Mutating a nanobody against an Alteromonadaceae PBP domain-containing protein

Target: MSRALFLVLFTLVCCPVRATDTVINILANETVNTEALSPAQVRLIFAGRTQFWPNGERVKVFVLPASNPTHTDFCRSVLQIYPYQLERIWQRITYSGQGDAPVIVTSVEDMVAKVAATPGSIGYVNFNGTPPEGTYLLQIGERE

Starting nanobody: EVQLVESGGGLVQAGGSLRLSCVASGINIGSIDLAWYRQPPGNERDWVATIWGDLLYYADSVKGRFTVSRDNAKNTLYLQMNSLEPEDTATYYCWDLNNDIWGQGTLVTVSS

Folding the sequences together gives this model.
């Protein structure tokens, strides 16, 4: 007597689960003098390759810890790389002296506070809506 | 090695025009971000204009009078300066934002 009893269990409860799309927005200090960035420019900035804004103000990059899911979402959806690939880029930039690794903040709340307080700074958040005073949301253009 | 060499400075009357050139060597000018700065006599270096990717940025004091452009065939950045005022008197510098390299500068004197 064979009993086939177990493979059917998942077919009856599979409603399509709509994952809530995670919205990642680029957050910039009000001193940052640009309206939109191309996806290529965003990658260069967060890779530590862009040292200066157009007006000569120094770029300062904030990131969340690797353990924060928002960091993973940012890397995958915005940069289109894995977090470990970004880490390797930072290691190479630091070894060559061609730039500095980003500063790691502790949370999305800390990200907002640090970006608001730091001229020339840029980071990311997982919310939409009105950004706090002293910041704005940077648009990412369609073209590379 | 990357080098930037400015030229085209000189004496010009107020209301006149002048075109500065910045010739790059050791790098393709189309692949970098470039800016013009100026240092008035006895003063700090001030930002003038930038080509940043495909975008053009100007200081408020020069908007509508100055135009930045580049010629990739000549590997040259230009600053066209029109309606010059005595306050535009300065040494003008070209700056490579990606490599943090400056030119030697070219003097512009605007007489009233």
């Amino acid at each position: 007597m064979s009993r086939a009893l177990f493979l059917v269990l998942f077919t009856l409860v599979c409603c399509p689960v709509r994952a809530t799309d995670t919205v990642i927005n680029i957050l910039a200090n009000e001193t940052v003098n640009t309206e939109a960035l191309s996806p290529a420019q965003v990658r260069l900035i967060f890779a530590g390759r862009t040292q200066f804004w157009p007006n000569g103000e120094r770029v300062k990059v904030f990131v969340l810890p690797a353990s924060n899911p928002t960091h993973t979402d940012f890397c995958r959806s915005v940069l289109q790389i894995y977090p470990y690939q970004l880490e390797r880029i930072w290691q190479r930039i630091t070894y060559s002296g061609q730039g500095d690794a980003p500063v790691i903040v502790t949370s999305v709340e800390d990200m907002v506070a640090k970006v608001a307080a730091t001229p020339g700074s840029i980071g990311y958040v997982n919310f939409n809506g009105t950004p706090p005073e002293g910041t704005y949301l940077l648009q990412i253009g369609e073209r590379e | 090695e990357v080098q930037l060499v400015e030229s085209g400075g000189g004496l010009v009357q107020a209301g006149g025009s002048l075109r500065l050139s910045c010739v790059a060597s050791g790098i393709n000018i189309g692949s970098i971000d470039l800016a013009w700065y100026r240092q008035p006599p006895g003063n700090e270096r001030d930002w003038v204009a930038t080509i940043w990717g495909d975008l053009l940025y100007y200081a408020d004091s020069v908007k509508g009078r100055f135009t930045v452009s580049r010629d990739n065939a000549k590997n040259t950045l230009y600053l066209q300066m029109n309606s010059l005022e005595p306050e535009d008197t300065a040494t003008y510098y070209c700056w490579d934002l990606n490599n943090d390299i400056w030119g030697q500068g070219t003097l512009v004197t605007v007489s009233s």

The site comprised a short helix around the target's Gln41 and the loops on either side, notably Arg49 to Gly56. Binder Trp52 in CDR2 lay against target Leu37, Gln41, Trp53 and Pro54, while CDR3 covered target Phe52. Numbering is sequential along each chain, with no antibody scheme. Every structure and binding outcome here was computed rather than measured.

The first variant changed binder Leu55, which grazed target Ala36, to Lys. Predicted affinity rose, making this the incumbent, the best design so far and the basis for further mutations. Lysine hydrogen-bonded to the Ala36 backbone, and its charge may have suited nearby target Glu35.

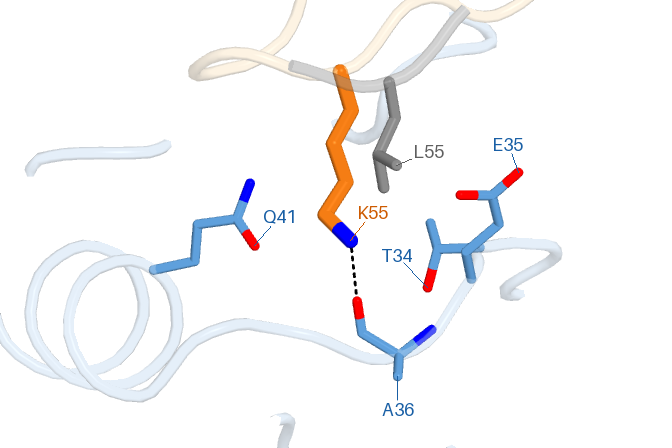
Leu55 to Lys near target Glu35 and Ala36, with the old side chain gray, the new one orange and the target blue. Each close-up shows one of several predicted models, with close polar atoms joined by dashes; the description keeps to bonds found in a majority of the models.

Binder Lys55, with its bond to target Ala36, then went to Glu. The variant was predicted to bind far worse and was dropped. No reliable pose emerged. Glutamate cannot donate a hydrogen bond to a backbone carbonyl, and target Glu35 may have repelled it.

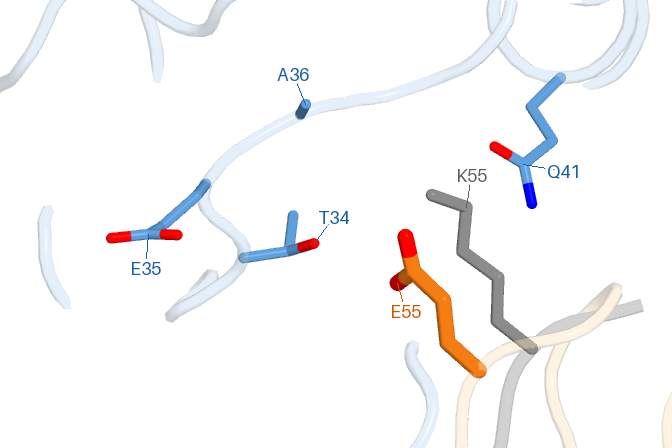
Lys55 to Glu near target Glu35 and Ala36.

Binder Gly53, which only brushed target Gln41, became Asp. This likely made a tighter binder, and it was kept. Aspartate hydrogen-bonded to both the backbone and side chain of target Ser38 and packed against Gln41, probably anchoring CDR2 near the start of the helix. Binder Lys55 also settled against target Glu35.

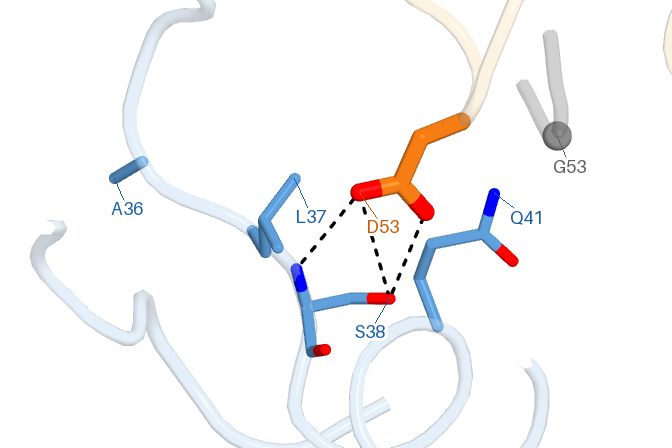
Gly53 to Asp beside target Ser38 and Gln41.

In CDR1, binder Asp33, lightly touching target Gln41, was changed to Asn. Modelled affinity increased, giving a new incumbent. Asparagine itself only skimmed target Gln41 and Thr50, but binder Leu97 and Asn98 gained hydrogen bonds to target Gln51 and Arg49, while binder Trp47 lost its contacts. Removing the charge may have let CDR3 sit closer.

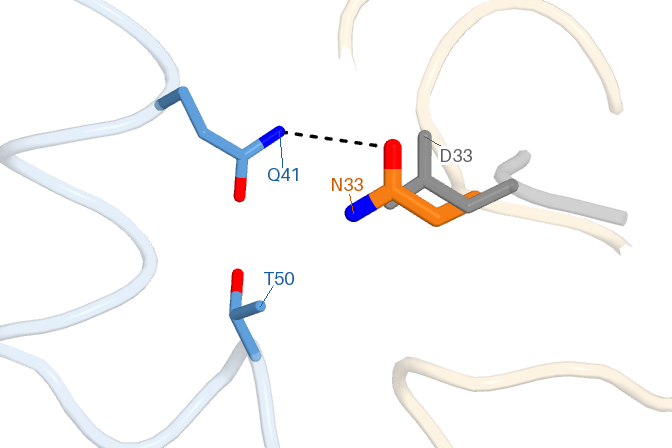
Asp33 to Asn near target Gln41 and Thr50.

Binder Leu97 packed on target Phe52 and paired backbone to backbone with target Gln51. With Leu97 to Asn, the design was expected to bind much worse, so leucine stayed. Asparagine still touched Phe52 and bonded to the backbone of both residues, but binder Asn98 lost its bond to Gln51. A polar amide was probably a poor substitute for leucine against an aromatic ring.

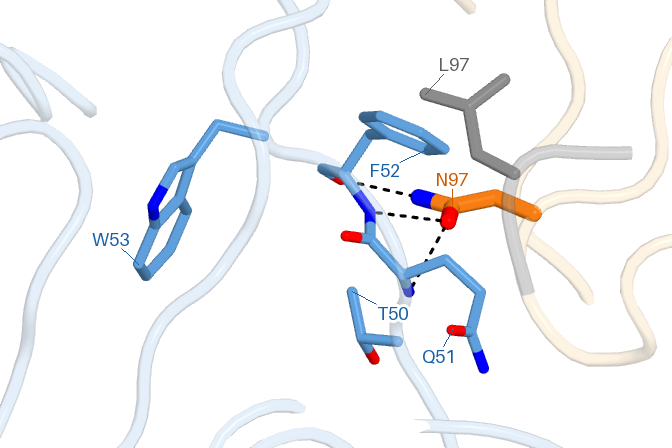
Leu97 to Asn beside target Gln51 and Phe52.

Next, binder Asn33, at the edge of target Gln41 and Thr50, went to His. The prediction was a far looser binder, and it was discarded. Histidine made no lasting contact, and the bonds from binder Asp53 to the target's Ser38 backbone and from binder Leu97 to target Gln51 disappeared. The ring may have been too bulky here.

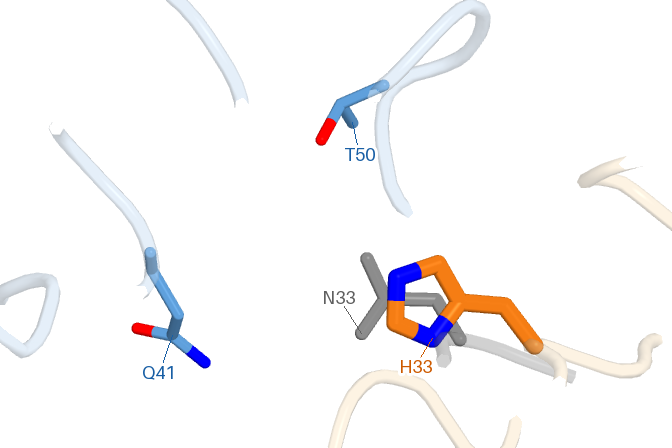
Asn33 to His near target Gln41 and Thr50.

Binder Leu97, resting on target Phe52, was then replaced with Phe. Computed affinity fell sharply, and the incumbent stood. There was no dependable pose to inspect, but a rigid ring may not have fitted where the two backbones met.

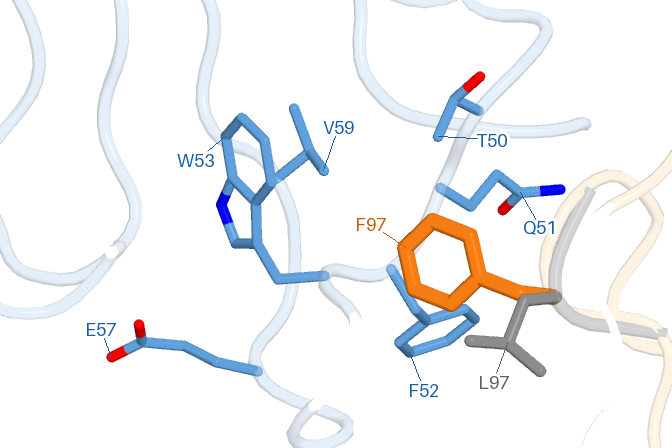
Leu97 to Phe, overlaid on the earlier design's pose, near target Gln51, Phe52 and Trp53.

The next variant combined binder Leu97 to Tyr with Asn98 to Thr. The leucine had contacted target Gln51 and Phe52, and the asparagine had bonded to target Arg49 and Gln51. The pair was predicted to bind far worse and was dropped. Again the pose was uncertain. Tyrosine may have shared phenylalanine's problem, though the two mutations could not be separated.

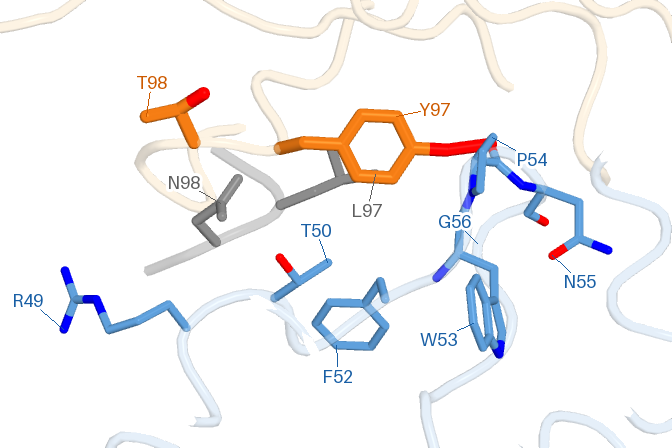
Leu97 to Tyr and Asn98 to Thr near target Arg49, Thr50 and Phe52.

Binder Asp53, which held target Ser38 and leaned on Gln41, became Ser. This likely loosened binding, so aspartate was retained. Serine hydrogen-bonded to Gln41 instead, and CDR3 lost bonds to target Arg49 and Gln51. The shorter, neutral side chain apparently could not replace the carboxylate's grip on Ser38.

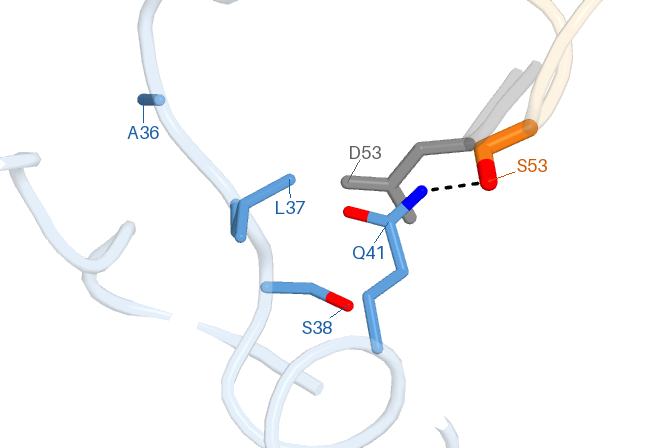
Asp53 to Ser beside target Ser38 and Gln41.

Binder Ile29 in CDR1, which had no steady contact with the target, went to Phe. Predicted affinity went up, and this became the incumbent. Phenylalanine made no steady contact either, yet binder Leu97 and Asn98 gained backbone pairings with target Phe52 and Gln51, respectively, while a few other bonds lapsed. The effect was presumably indirect, perhaps through loop packing, but the contacts did not explain it.

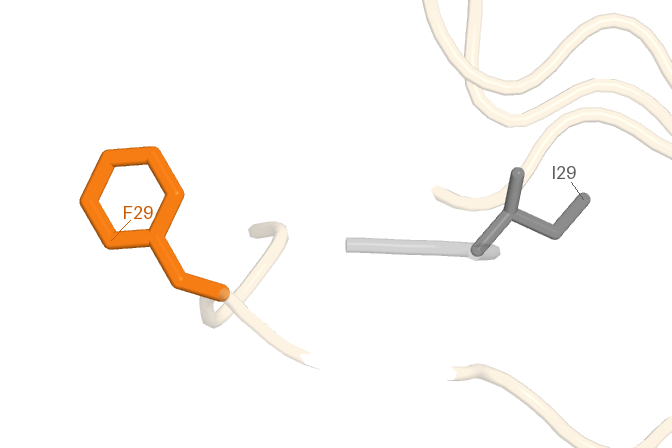
Ile29 to Phe, with the old binder overlaid on the new pose and no target residue close enough to draw.

Binder Asp100, packed against target Phe52, was changed to Pro. The variant was expected to bind far worse and was set aside. The pose shifted, leaving proline grazing target Arg49, Gln51 and Gln98, and binder Trp52 lost its hold on target Phe52 and Trp53. Proline restricts the backbone and lacks an amide hydrogen, so it may have distorted CDR3.

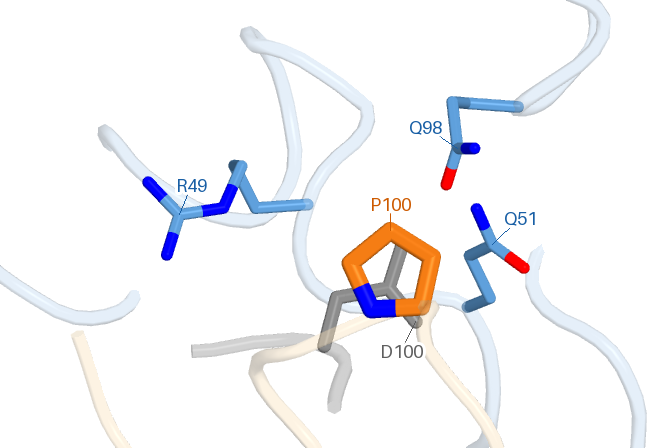
Asp100 to Pro near target Arg49, Gln51 and Gln98, with the old binder overlaid on the new pose.

Binder Asn28, which made no sustained contact, became Lys. Binding was modelled as neither tighter nor looser, and the incumbent remained. Lysine found no partner either, consistent with a position outside the interface.

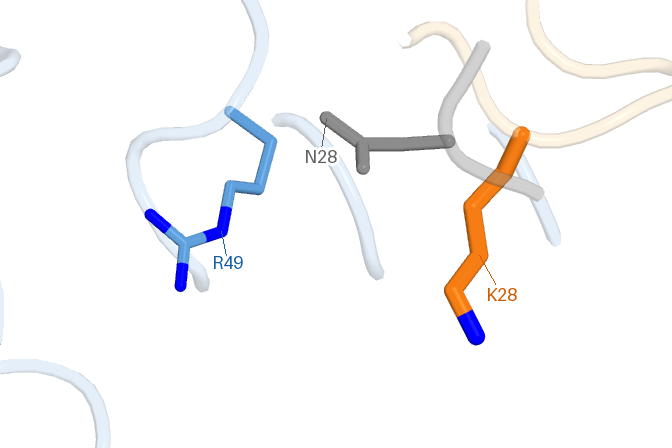
Asn28 to Lys near target Arg49.

Binder Asp54 to Gly and Asn99 to Ser came together. The aspartate had no stable contact, and the asparagine only brushed target Gln51. Computed affinity increased, and both were carried forward. Glycine lightly touched target Arg143, and the serine's backbone hydrogen-bonded to Gln51. A more flexible CDR2 turn or a better-seated CDR3 could have been responsible, but neither mutation was tested alone.

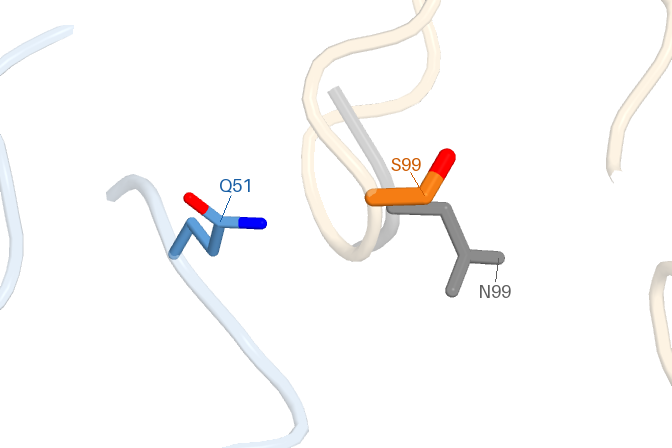
Asn99 to Ser beside target Gln51.

Binder Asp53, still bonded to target Ser38 and packed on Gln41, was returned to Gly. The design was predicted to bind worse, so aspartate stayed. Glycine merely grazed Gln41, and binder Asn98 lost its backbone pairing with target Gln51. As with serine, giving up the Ser38 bonds seemed to unsettle CDR3 too.

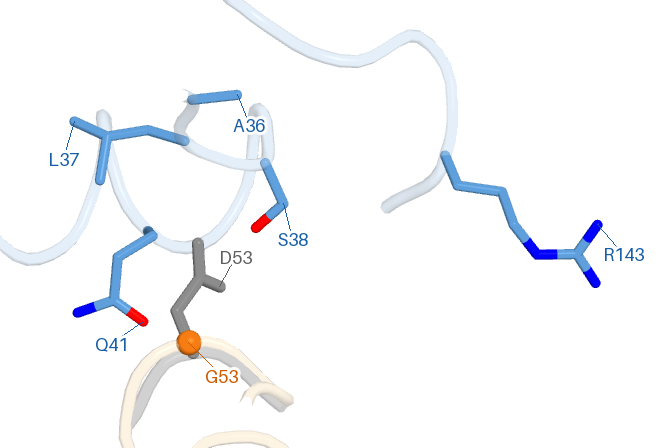
Asp53 to Gly beside target Ser38 and Gln41.

Binder Leu97, now paired with the backbones of target Gln51 and Phe52 and packed on the latter's ring, went to Met. This likely made a much looser binder and was not kept. Methionine packed on target Phe52 and Pro54, but the backbone pairing vanished, as did the bonds from binder Asn33 to target Gln41 and binder Asn98 to target Thr50. Hydrophobicity alone was apparently insufficient, and leucine's compact, branched shape probably mattered.

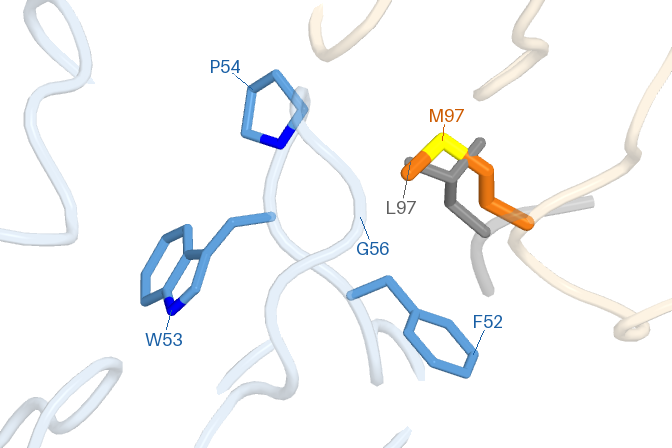
Leu97 to Met near target Phe52 and Pro54.

The best design overall carried Ile29 to Phe, Asp33 to Asn, Gly53 to Asp, Asp54 to Gly, Leu55 to Lys and Asn99 to Ser. It was predicted to bind far better than the start, with a confidently modelled interface.

Final nanobody: EVQLVESGGGLVQAGGSLRLSCVASGINFGSINLAWYRQPPGNERDWVATIWDGKLYYADSVKGRFTVSRDNAKNTLYLQMNSLEPEDTATYYCWDLNSDIWGQGTLVTVSS

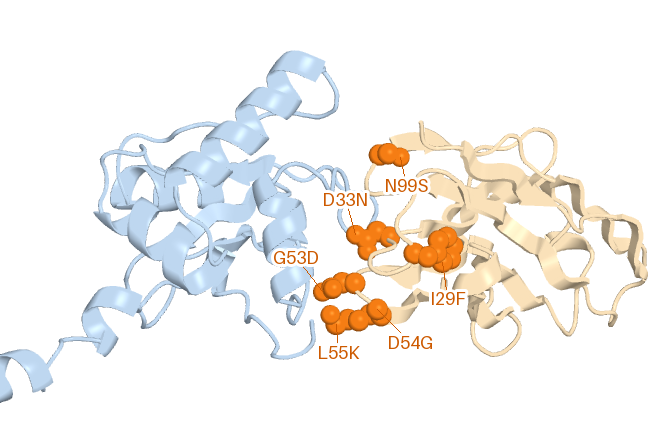
The final complex, with the target pale blue, the binder pale orange and side chains that differ from the start as orange spheres.

The predictions favored a binder that held both the target's Ala36 to Gln41 stretch and its Arg49 to Gly56 loop. Binder Trp52 bridged them and binder Trp95 covered target Phe52, though neither tryptophan was varied. On the helix side, the preferred binder residues were Lys55 for target Ala36, Asp53 for target Ser38, and a small neutral amide, Asn33, which ended up bonded to target Gln41. On the loop side, they were Leu97 against target Phe52, with the backbone of binder residues 97 to 99 bonding to target Gln51 and Phe52, and Asp100, which finally formed a salt bridge with target Arg58. Phe29 helped from outside the interface.

In the binder, the predictions argued against Glu at 55, Ser or Gly at 53, His at 33, Pro at 100, and every replacement tried for Leu97, whether polar, aromatic or long and flexible.